# A nanobody against a thioredoxin-like protein

One place from the end of the target chain sits a glutamate, offering a negative charge at the tip of a helix. Around it lie exposed leucines, further acidic side chains and stretches of loop backbone. The target is a thioredoxin-like protein from Oryzihumus leptocrescens, possibly just one domain of it, and the binder is a 113-residue nanobody.

Target sequence: MRSDDGRVTVELLVVRDCAHAEAAGIVLAHALAAEGLAPDFEVVLVDTAEQAQARRFVGSPSFVVDGRDLFESPDAVPGVACRVYGTARGLSGLPDESELRLALRAALED

Starting nanobody: DVQLQASGGGSVQAGGSLRLSCVASQNLSEFARLGWYRQVPGSQRERVALIYEDDTKYAGSVEGRFTISRDNAKNSIYLQMNNLKPEDSAVYYCRARTNYKYWGQGTQVTVSS

Structure prediction before any mutation:
């Protein structure tokens, strides 16, 4: 009911048994708190190729604010898969918390 | 329930100045993210100036001419607009951002050549 009333919608999209799901939630909660928001978000399971297409989900985990992926990936193909992030220390299953904070801040400014 | 009231708009010639005010119904110090936005009919609302705690940001088109400020004692934020140009003509809105977007009613700014 409240998602259509101007409340920011924050979603963590994951596949079943994602090895990074718990860590992603912790990082997301930290980033939200650091940006002065309640650390509330919905965890959404993406089980099928059809769900991935409908959400433009390019891999687990994905961080979505108001329906938009925080990490734009123009070459990625939607699908039920793991996601890889480029970080200061190389490739990882999670973004750096500082980069997540910056992406979140930019989305809140919109 | 947060209410914001923007005022201070008007008509001015190019090169002139205006100061917009936005008064909040609640203690303004409770909001980390405040800003001014503007909209020309038929276009999307665009960001003009933001304040996040003590940090400020400006759209490139207004940097050096506009200054956002906050006065918590008066429960207000301001936008000082100097050296106004015809392209600055728009309806200006103040906004507080939490998990929700709270918008003030707009105030019209019209800059004549």
């Amino acid at each position: 009911m409240r998602s259509d009333d101007g409340r920011v919608t924050v979603e963590l999209l994951v596949v079943r048994d994602c090895a990074h799901a718990e860590a992603a939630g912790i990082v997301l909660a930290h980033a939200l708190a650091a940006e002065g928001l309640a650390p509330d978000f919905e965890v959404v399971l993406v089980d099928t190729a059809e769900q991935a297409q409908a959400r433009r989900f390019v891999g687990s985990p994905s961080f979505v604010v108001d329906g938009r992926d925080l990490f734009e990936s123009p070459d990625a193909v939607p699908g039920v898969a793991c996601r890889v992030y480029g970080t200061a220390r190389g490739l990882s299953g999670l973004p750096d918390e500082s980069e997540l904070r910056l992406a979140l801040r930019a989305a809140l400014e919109d | 329930d947060v209410q914001l009231q923007a005022s201070g708009g008007g008509s001015v010639q190019a090169g002139g100045s205006l100061r917009l005010s936005c008064v909040a119904s609640q203690n303004l110090s409770e909001f980390a993210r405040l800003g001014w936005y503007r909209q020309v009919p038929g276009s999307q609302r665009e960001r003009v100036a933001l304040i996040y705690e003590d940090d400020t940001k400006y759209a490139g088109s207004v940097e050096g001419r506009f200054t956002i400020s906050r006065d918590n004692a008066k429960n207000s934020i301001y936008l000082q607009m100097n050296n106004l140009k015809p392209e600055d003509s728009a309806v200006y809105y103040c906004r507080a951002r939490t998990n929700y977007k709270y918008w003030g009613q707009g105030t019209q700014v019209t800059v004549s050549s």

Every structure and binding change here is a computational prediction, and none has been observed in an experiment. Residues are numbered sequentially along each chain, without an antibody numbering scheme.

That glutamate is the target's Glu109. At the start, the binder's Arg47 and Lys57 form salt bridges with it and Leu50 rests against it. The binder's CDR3 loop reaches from the target's C-terminus to its N-terminal loop. Each mutant of the binder is built from, and compared with, the best design so far, the incumbent.

## CDR1 and CDR2 against the helices

True or false: the Arg33His + Tyr52Lys mutant is predicted to bind less tightly than the starting design? False; it is predicted to bind more tightly, and becomes the incumbent. Arg33 had a salt bridge with the target's Glu35 but lay near the like charge of its Arg105. His33 has neither, and leans on target Leu108 and Glu109. Tyr52 lay against target Arg105 and hydrogen-bonded to the Ala34 backbone, whereas Lys52 only brushes them. The binder's Arg97 also loses its salt bridge with target Asp66. With so much given up, the contacts do not explain the gain.

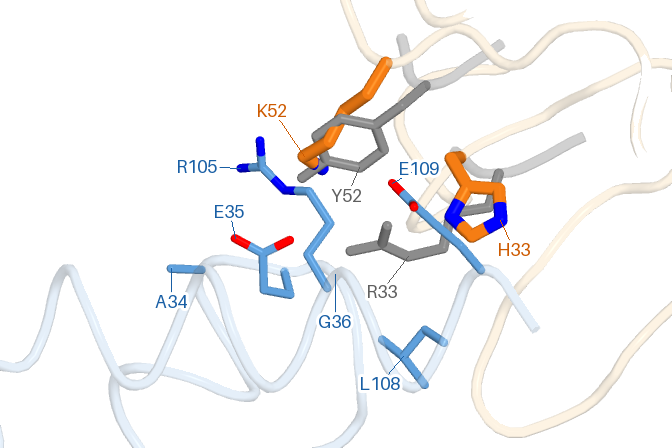
Arg33His + Tyr52Lys near target Glu35, Arg105, Leu108 and Glu109, with old side chains gray, new ones orange and target residues blue. Here and below, any dashes link polar atoms that lie close in one sampled model; the description keeps to bonds found in a majority of the models.

## CDR3 at the N-terminal loop

How would you characterise the outcome of Tyr100Arg + Lys101Ile? Predicted binding is severely impaired, and the incumbent stays. Tyr100 lies against the target's Gly6 and Arg7, while Lys101 hydrogen-bonds to the backbone of its Asp110. The mutant has no reliable placement on the target, so we cannot tell what the new side chains touch or which edit is responsible.

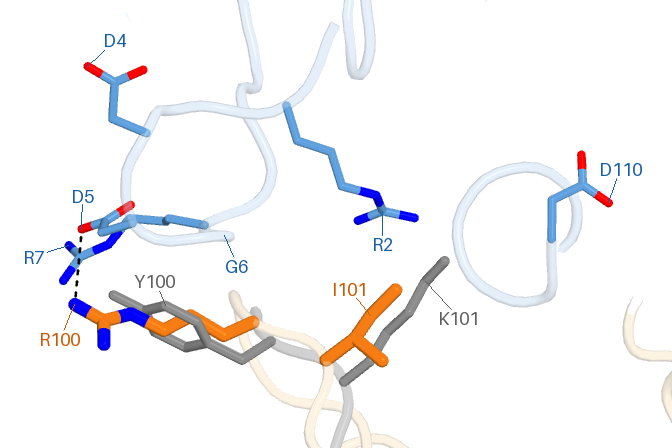
Tyr100Arg + Lys101Ile near target Gly6, Arg7 and Asp110.

Does Tyr100Ser + Lys101Trp hurt binding? Yes, badly, according to the prediction, and it is dropped. Serine has little surface to lay against target Gly6 and Arg7, and tryptophan replaces a flexible, charged chain with a bulky ring. Either could matter, but no dependable complex emerges to show it.

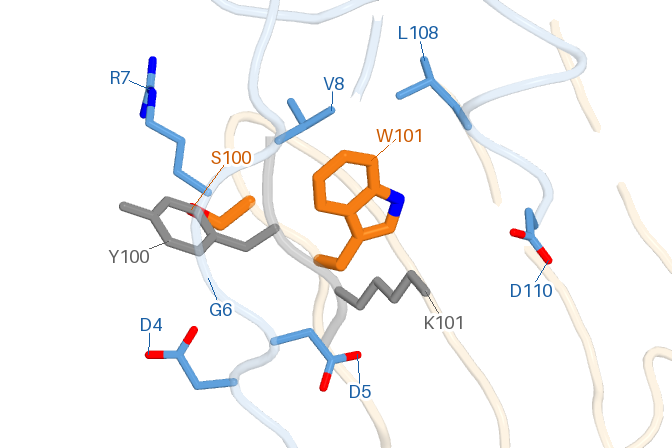
Tyr100Ser + Lys101Trp, laid onto the earlier design's pose, near target Gly6, Arg7 and Asp110.

## The helices and the C-terminal tail

Is the Leu50Ala + Arg95Asn mutant going to bind worse? Yes, it is predicted to bind far worse, with no settled pose, so the incumbent holds. Leu50 covers the target's Glu109, and Arg95 donates hydrogen bonds to the backbone of its Leu108 and Asp110. Both replacements are shorter and may simply fail to reach this acidic tail.

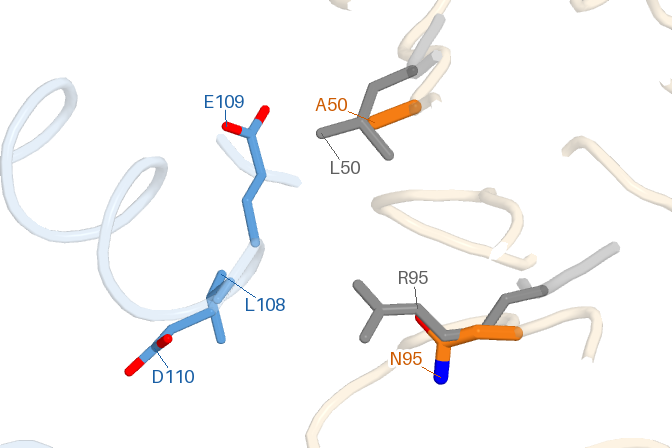
Leu50Ala + Arg95Asn near target Leu108, Glu109 and Asp110.

If you tried Lys52Ala + Thr98Leu, what would you anticipate? The prediction is a steep decline, and neither edit is kept. Lys52 only grazes the target's Ala34, Glu35 and Arg105, and Thr98 only grazes its Leu37, yet the mutant cannot be placed with confidence. Such faint contacts do not account for the result.

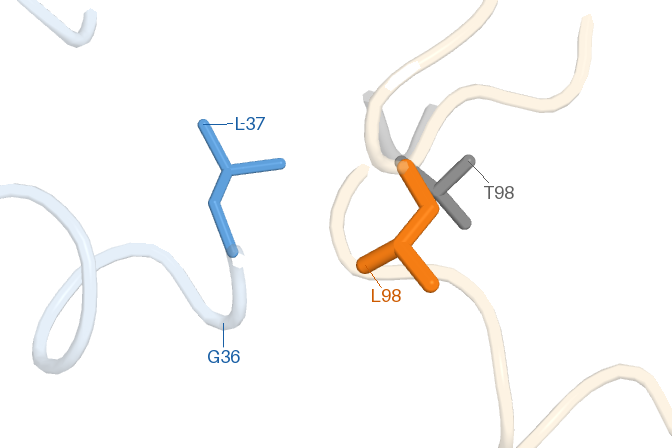
Thr98Leu near target Gly36 and Leu37.

Would Arg95Asn + Arg97Ser be a gain or a loss? A large predicted loss, leaving the incumbent in place. Both arginines hydrogen-bond to the backbone of the target's Leu108, and Arg97 also lies along that leucine. Short, neutral side chains give up reach and positive charge together, which may be why no clear pose remains.

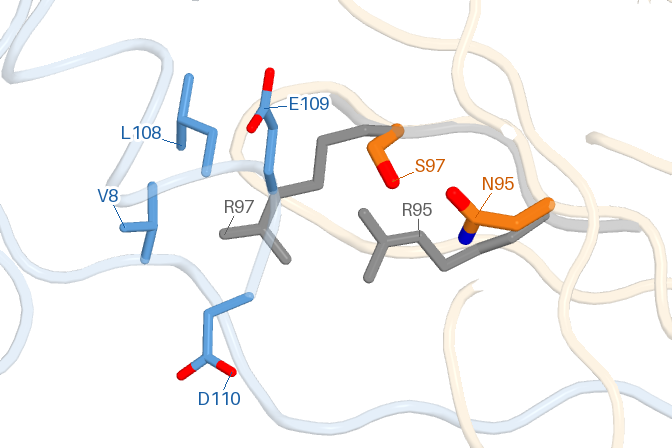
Arg95Asn + Arg97Ser, laid onto the earlier design's pose, near target Leu108, Glu109 and Asp110.

True or false: Arg95Gln + Arg97Leu + Tyr102Leu is expected to bind less tightly than the incumbent? True, much less tightly, and it is set aside without a trustworthy pose. Tyr102 has no lasting contact with the target, so suspicion falls on the arginines. Glutamine can donate hydrogen bonds and leucine could pack against target Leu108, but neither offers a charge to the acidic tail.

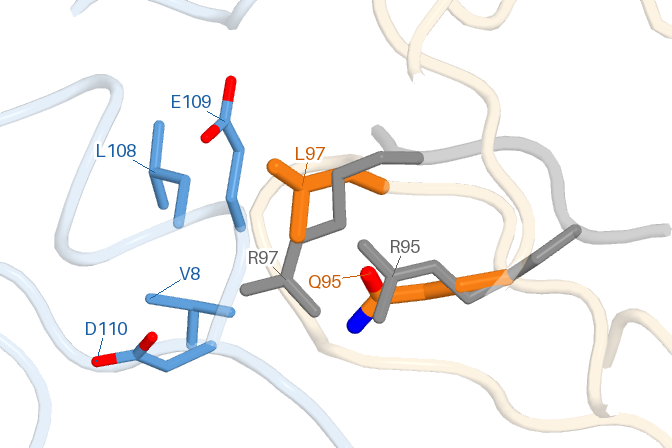
Arg95Gln and Arg97Leu near target Leu108, Glu109 and Asp110.

## Where CDR1 and CDR3 meet the target's loops

How would you describe the effect of Thr98Ser + Asn99Tyr + Lys101Ile? Predicted binding is impaired, and the incumbent stays. Ser98, like the threonine, makes only glancing contact. Tyr99 keeps the asparagine's hydrogen bonds to the backbones of target Val8 and Ala38, and trades packing on Val8 for contact with Asp40. Ile101 gives up the lysine's bond to target Asp110 and pairs with the backbone of Ser3. Elsewhere, the binder's Asp55 gains a salt bridge with target Arg105. These new contacts leave the decline unexplained, a reminder that added contacts need not improve a design.

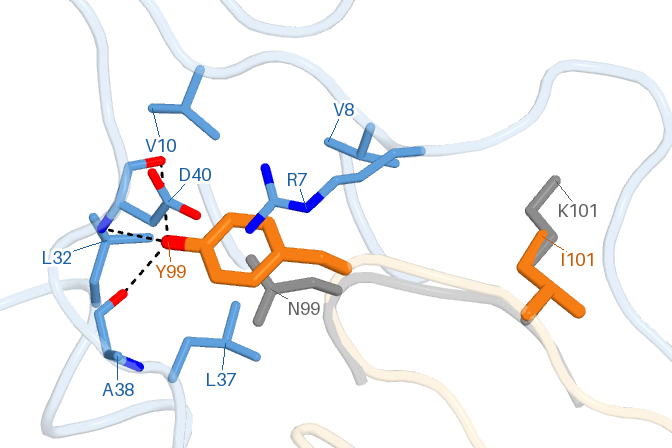
Asn99Tyr and Lys101Ile near target Arg7, Val8, Leu37, Ala38 and Asp40.

Does Phe31Gly + Lys52Phe + Tyr100Arg hurt binding? No, it is predicted to help, and all three edits enter the incumbent. Phe31 had no stable target contact, while Gly31 brushes the target's Glu35 and Gly36. Phe52 packs against target Glu35 and Arg105, which the lysine only skimmed. Arg100 keeps the tyrosine's contact with target Gly6 and Arg7 and adds a hydrogen bond to the Asp5 backbone, despite Arg7's like charge.

The binder also shifts, so that its His33 hydrogen-bonds to target Glu35 and its Arg97 loses the bond to the Leu108 backbone. Glycine may allow a closer approach and the ring may cover the helices better, but no edit can be credited alone.

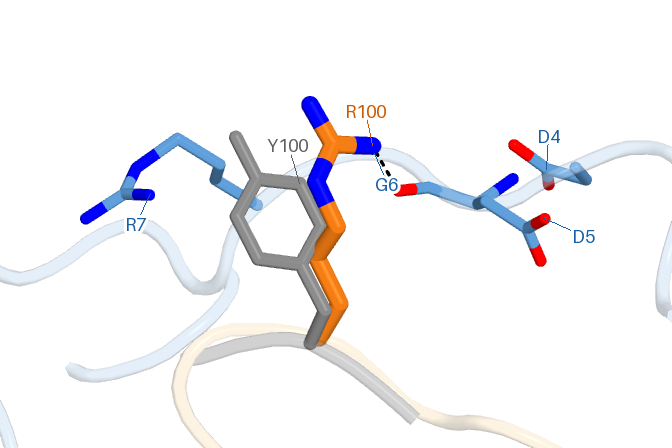
Tyr100Arg near target Asp5, Gly6 and Arg7.

Is the His33Arg + Lys101Ile mutant going to bind worse? No, it is predicted to bind better, and becomes the incumbent. Arg33 turns the histidine's hydrogen bond with target Glu35 into a salt bridge and keeps contact with Leu108, though it again lies near the positive Arg105. Lys101 had come to touch the target only lightly, whereas Ile101 forms a backbone hydrogen bond with target Gly6. The pose moves again: the binder's Gly31 pairs with the backbone of target Gly36 and its Arg97 bonds to Thr9, while its Tyr37 loses a bond to Glu109 and its Phe52 comes off Glu35.

Arg100 and Ile101, which fared so poorly together earlier, now coexist. Their value evidently depends on binder positions 31, 33 and 52, the only differences between those two mutants.

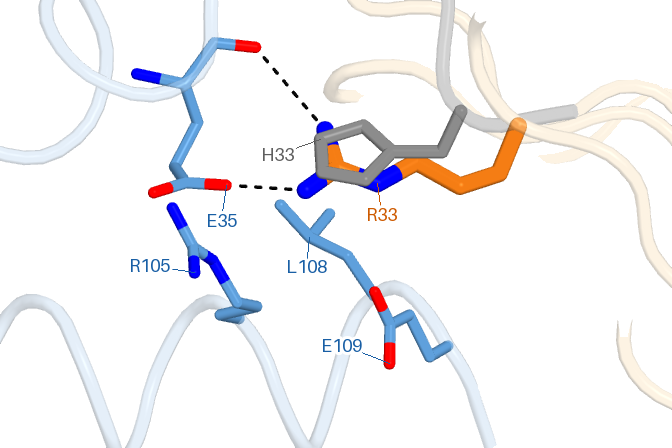
His33Arg near target Glu35, Arg105, Leu108 and Glu109.

What would you anticipate from Gly31Met + Thr98Tyr + Asn99Tyr? A sharp predicted decline, with no convincing pose, so the incumbent stands. Gly31 meets the backbone of the target's Gly36, Thr98 now rests on its Leu37, and Asn99 hydrogen-bonds to its Thr9, Ala38 and Asp40. Enlarging all three may crowd a region where the backbones come close.

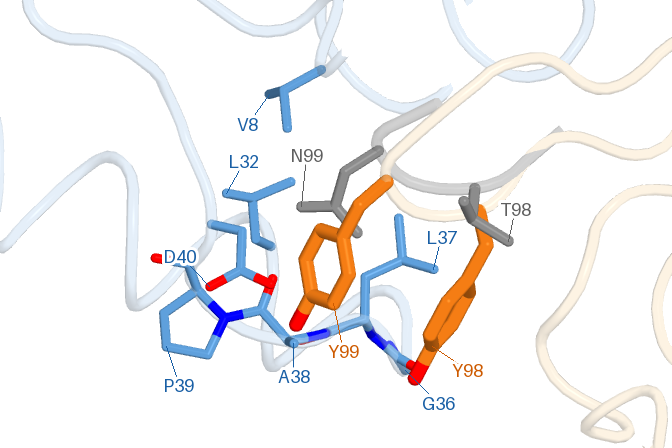
Thr98Tyr and Asn99Tyr, laid onto the earlier design's pose, near target Gly36, Leu37, Ala38 and Asp40.

Would Ser29Thr + Glu30Asp + Arg33Ala be a gain or a loss? A heavy predicted loss, and it is discarded with its pose uncertain. The first two edits are conservative, at positions that just skim the target's loop around Gly36. Arg33Ala is the likelier cause, since alanine cannot pair with the charge of target Glu35 and has little with which to cover Leu108.

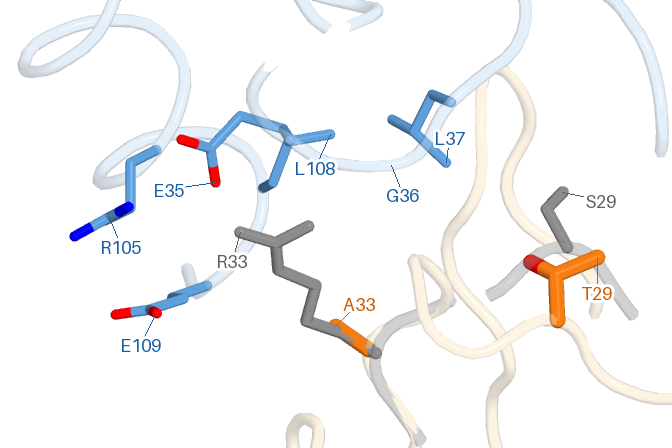
Ser29Thr and Arg33Ala, laid onto the earlier design's pose, near target Glu35, Gly36 and Leu108.

## CDR3 along the first strand

True or false: Thr98Val + Ile101His is predicted to bind less tightly than the incumbent? True, by a wide margin, and it is not kept. Valine is about the size of threonine and might seem suited to the target's Leu37, while Ile101 bonds to target Gly6 through backbone atoms that histidine also has. With no credible pose for the mutant, the contacts offer no explanation.

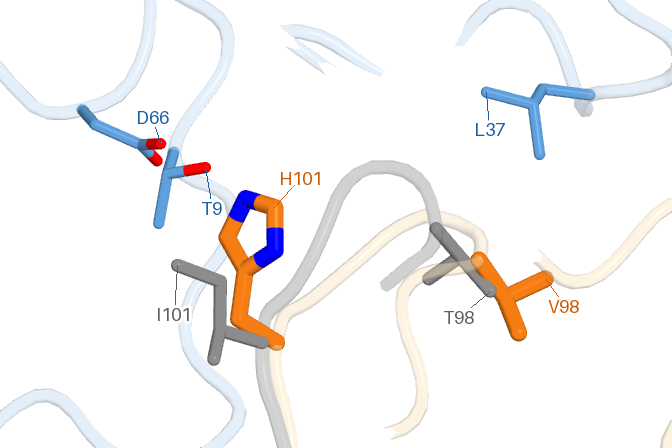
Thr98Val + Ile101His, laid onto the earlier design's pose, near target Thr9, Leu37 and Asp66.

How would you sum up Ser29Met + Arg97Ile + Arg100Val? Predicted binding is greatly impaired, no firm pose is found, and the incumbent remains. Ser29 is peripheral, but Arg97 links the target's Thr9, Asp66 and Leu108, and Arg100 lies along its Gly6, Arg7 and Val8. Short, branched hydrocarbons probably cannot span these surfaces, and isoleucine cannot form the salt bridge with Asp66.

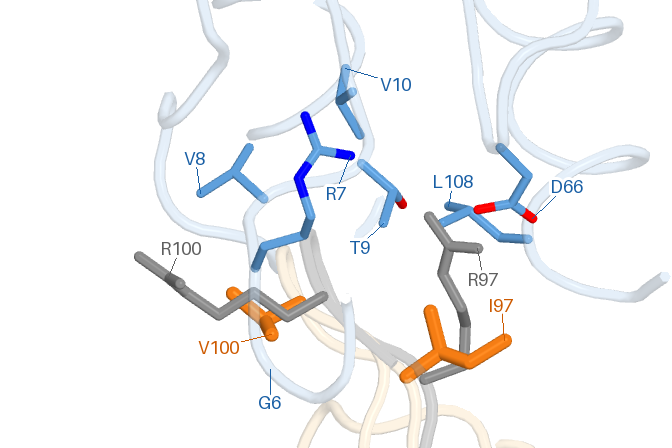
Arg97Ile and Arg100Val, laid onto the earlier design's pose, near target Gly6, Arg7, Thr9, Asp66 and Leu108.

Does Arg100Met + Tyr102Trp hurt binding? Yes, severely in the prediction, and both edits are left behind. Methionine retains much of arginine's length but lacks its hydrogen-bond donors for the backbone of target Gly6. Tyr102 now rests on that same glycine, where a larger ring may not fit. The mutant's placement is too uncertain to decide between these ideas.

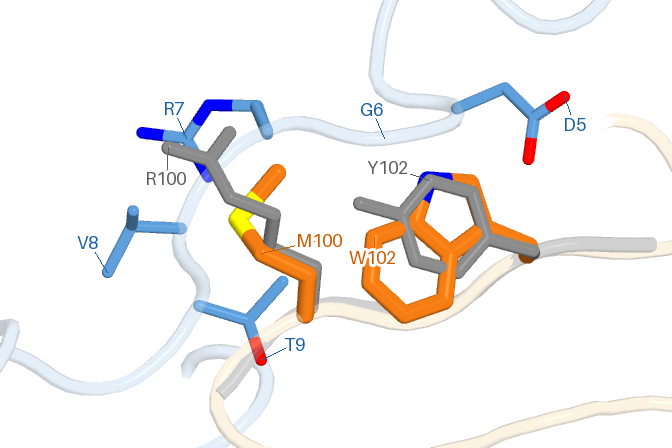
Arg100Met + Tyr102Trp, laid onto the earlier design's pose, near target Gly6, Arg7 and Val8.

Is the Asn99Met + Tyr102Ala mutant going to bind worse? Yes, it is expected to bind much worse and has no reliable pose, so the incumbent holds. Methionine lacks the amide that reaches the backbone of the target's Ala38 and Asp40, and alanine removes the ring lying on its Gly6. Either loss could loosen CDR3.

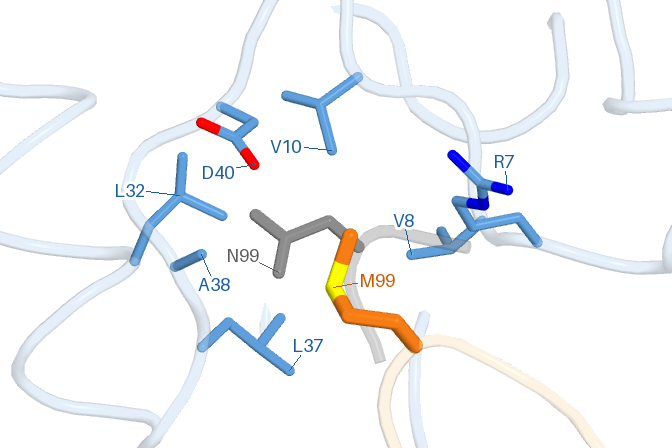
Asn99Met near target Val8, Leu37, Ala38 and Asp40.

## What the target asks of a binder

The best design overall carries Phe31Gly + Tyr52Phe + Tyr100Arg + Lys101Ile relative to the start, with Arg33 restored. It is predicted to bind far better than the starting nanobody, though its modelled interface is only moderately certain.

Final nanobody: DVQLQASGGGSVQAGGSLRLSCVASQNLSEGARLGWYRQVPGSQRERVALIFEDDTKYAGSVEGRFTISRDNAKNSIYLQMNNLKPEDSAVYYCRARTNRIYWGQGTQVTVSS

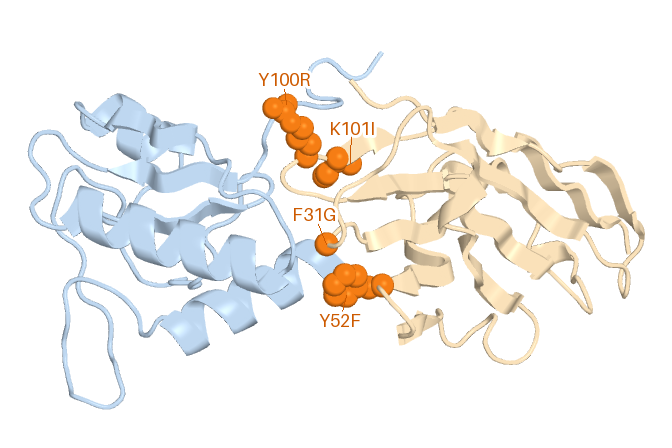
The whole final complex, with the target pale blue, the binder pale orange and side chains that differ from the start as orange spheres.

The predictions favor long, positive side chains facing the target's acidic surface. The binder's Arg33 pairs with Glu35, Arg97 with Asp66 and Lys57 with Glu109, while Arg47 and Arg95 bond to the backbone of the tail. Histidine also serves at position 33 in earlier designs. Leu50 covers target Glu109, and Arg33 and Arg97 cover its Leu108.

Along the target's loops, the predictions favor close backbone contact, with compact residues at 31, 98 and 99: glycine at target Gly36, threonine on Leu37, and asparagine bonding to Thr9, Ala38 and Asp40. The binder's Arg100, Ile101 and Tyr102 gather around target Gly6, although the first two are favored only in the right setting.

They argue against replacing Arg95 or Arg97 with shorter, neutral residues, cutting position 33 down to alanine, or putting bulky side chains at 98 and 99. Every mutant combines edits, so these preferences are inferences about combinations, and each needs checking again when the pose moves.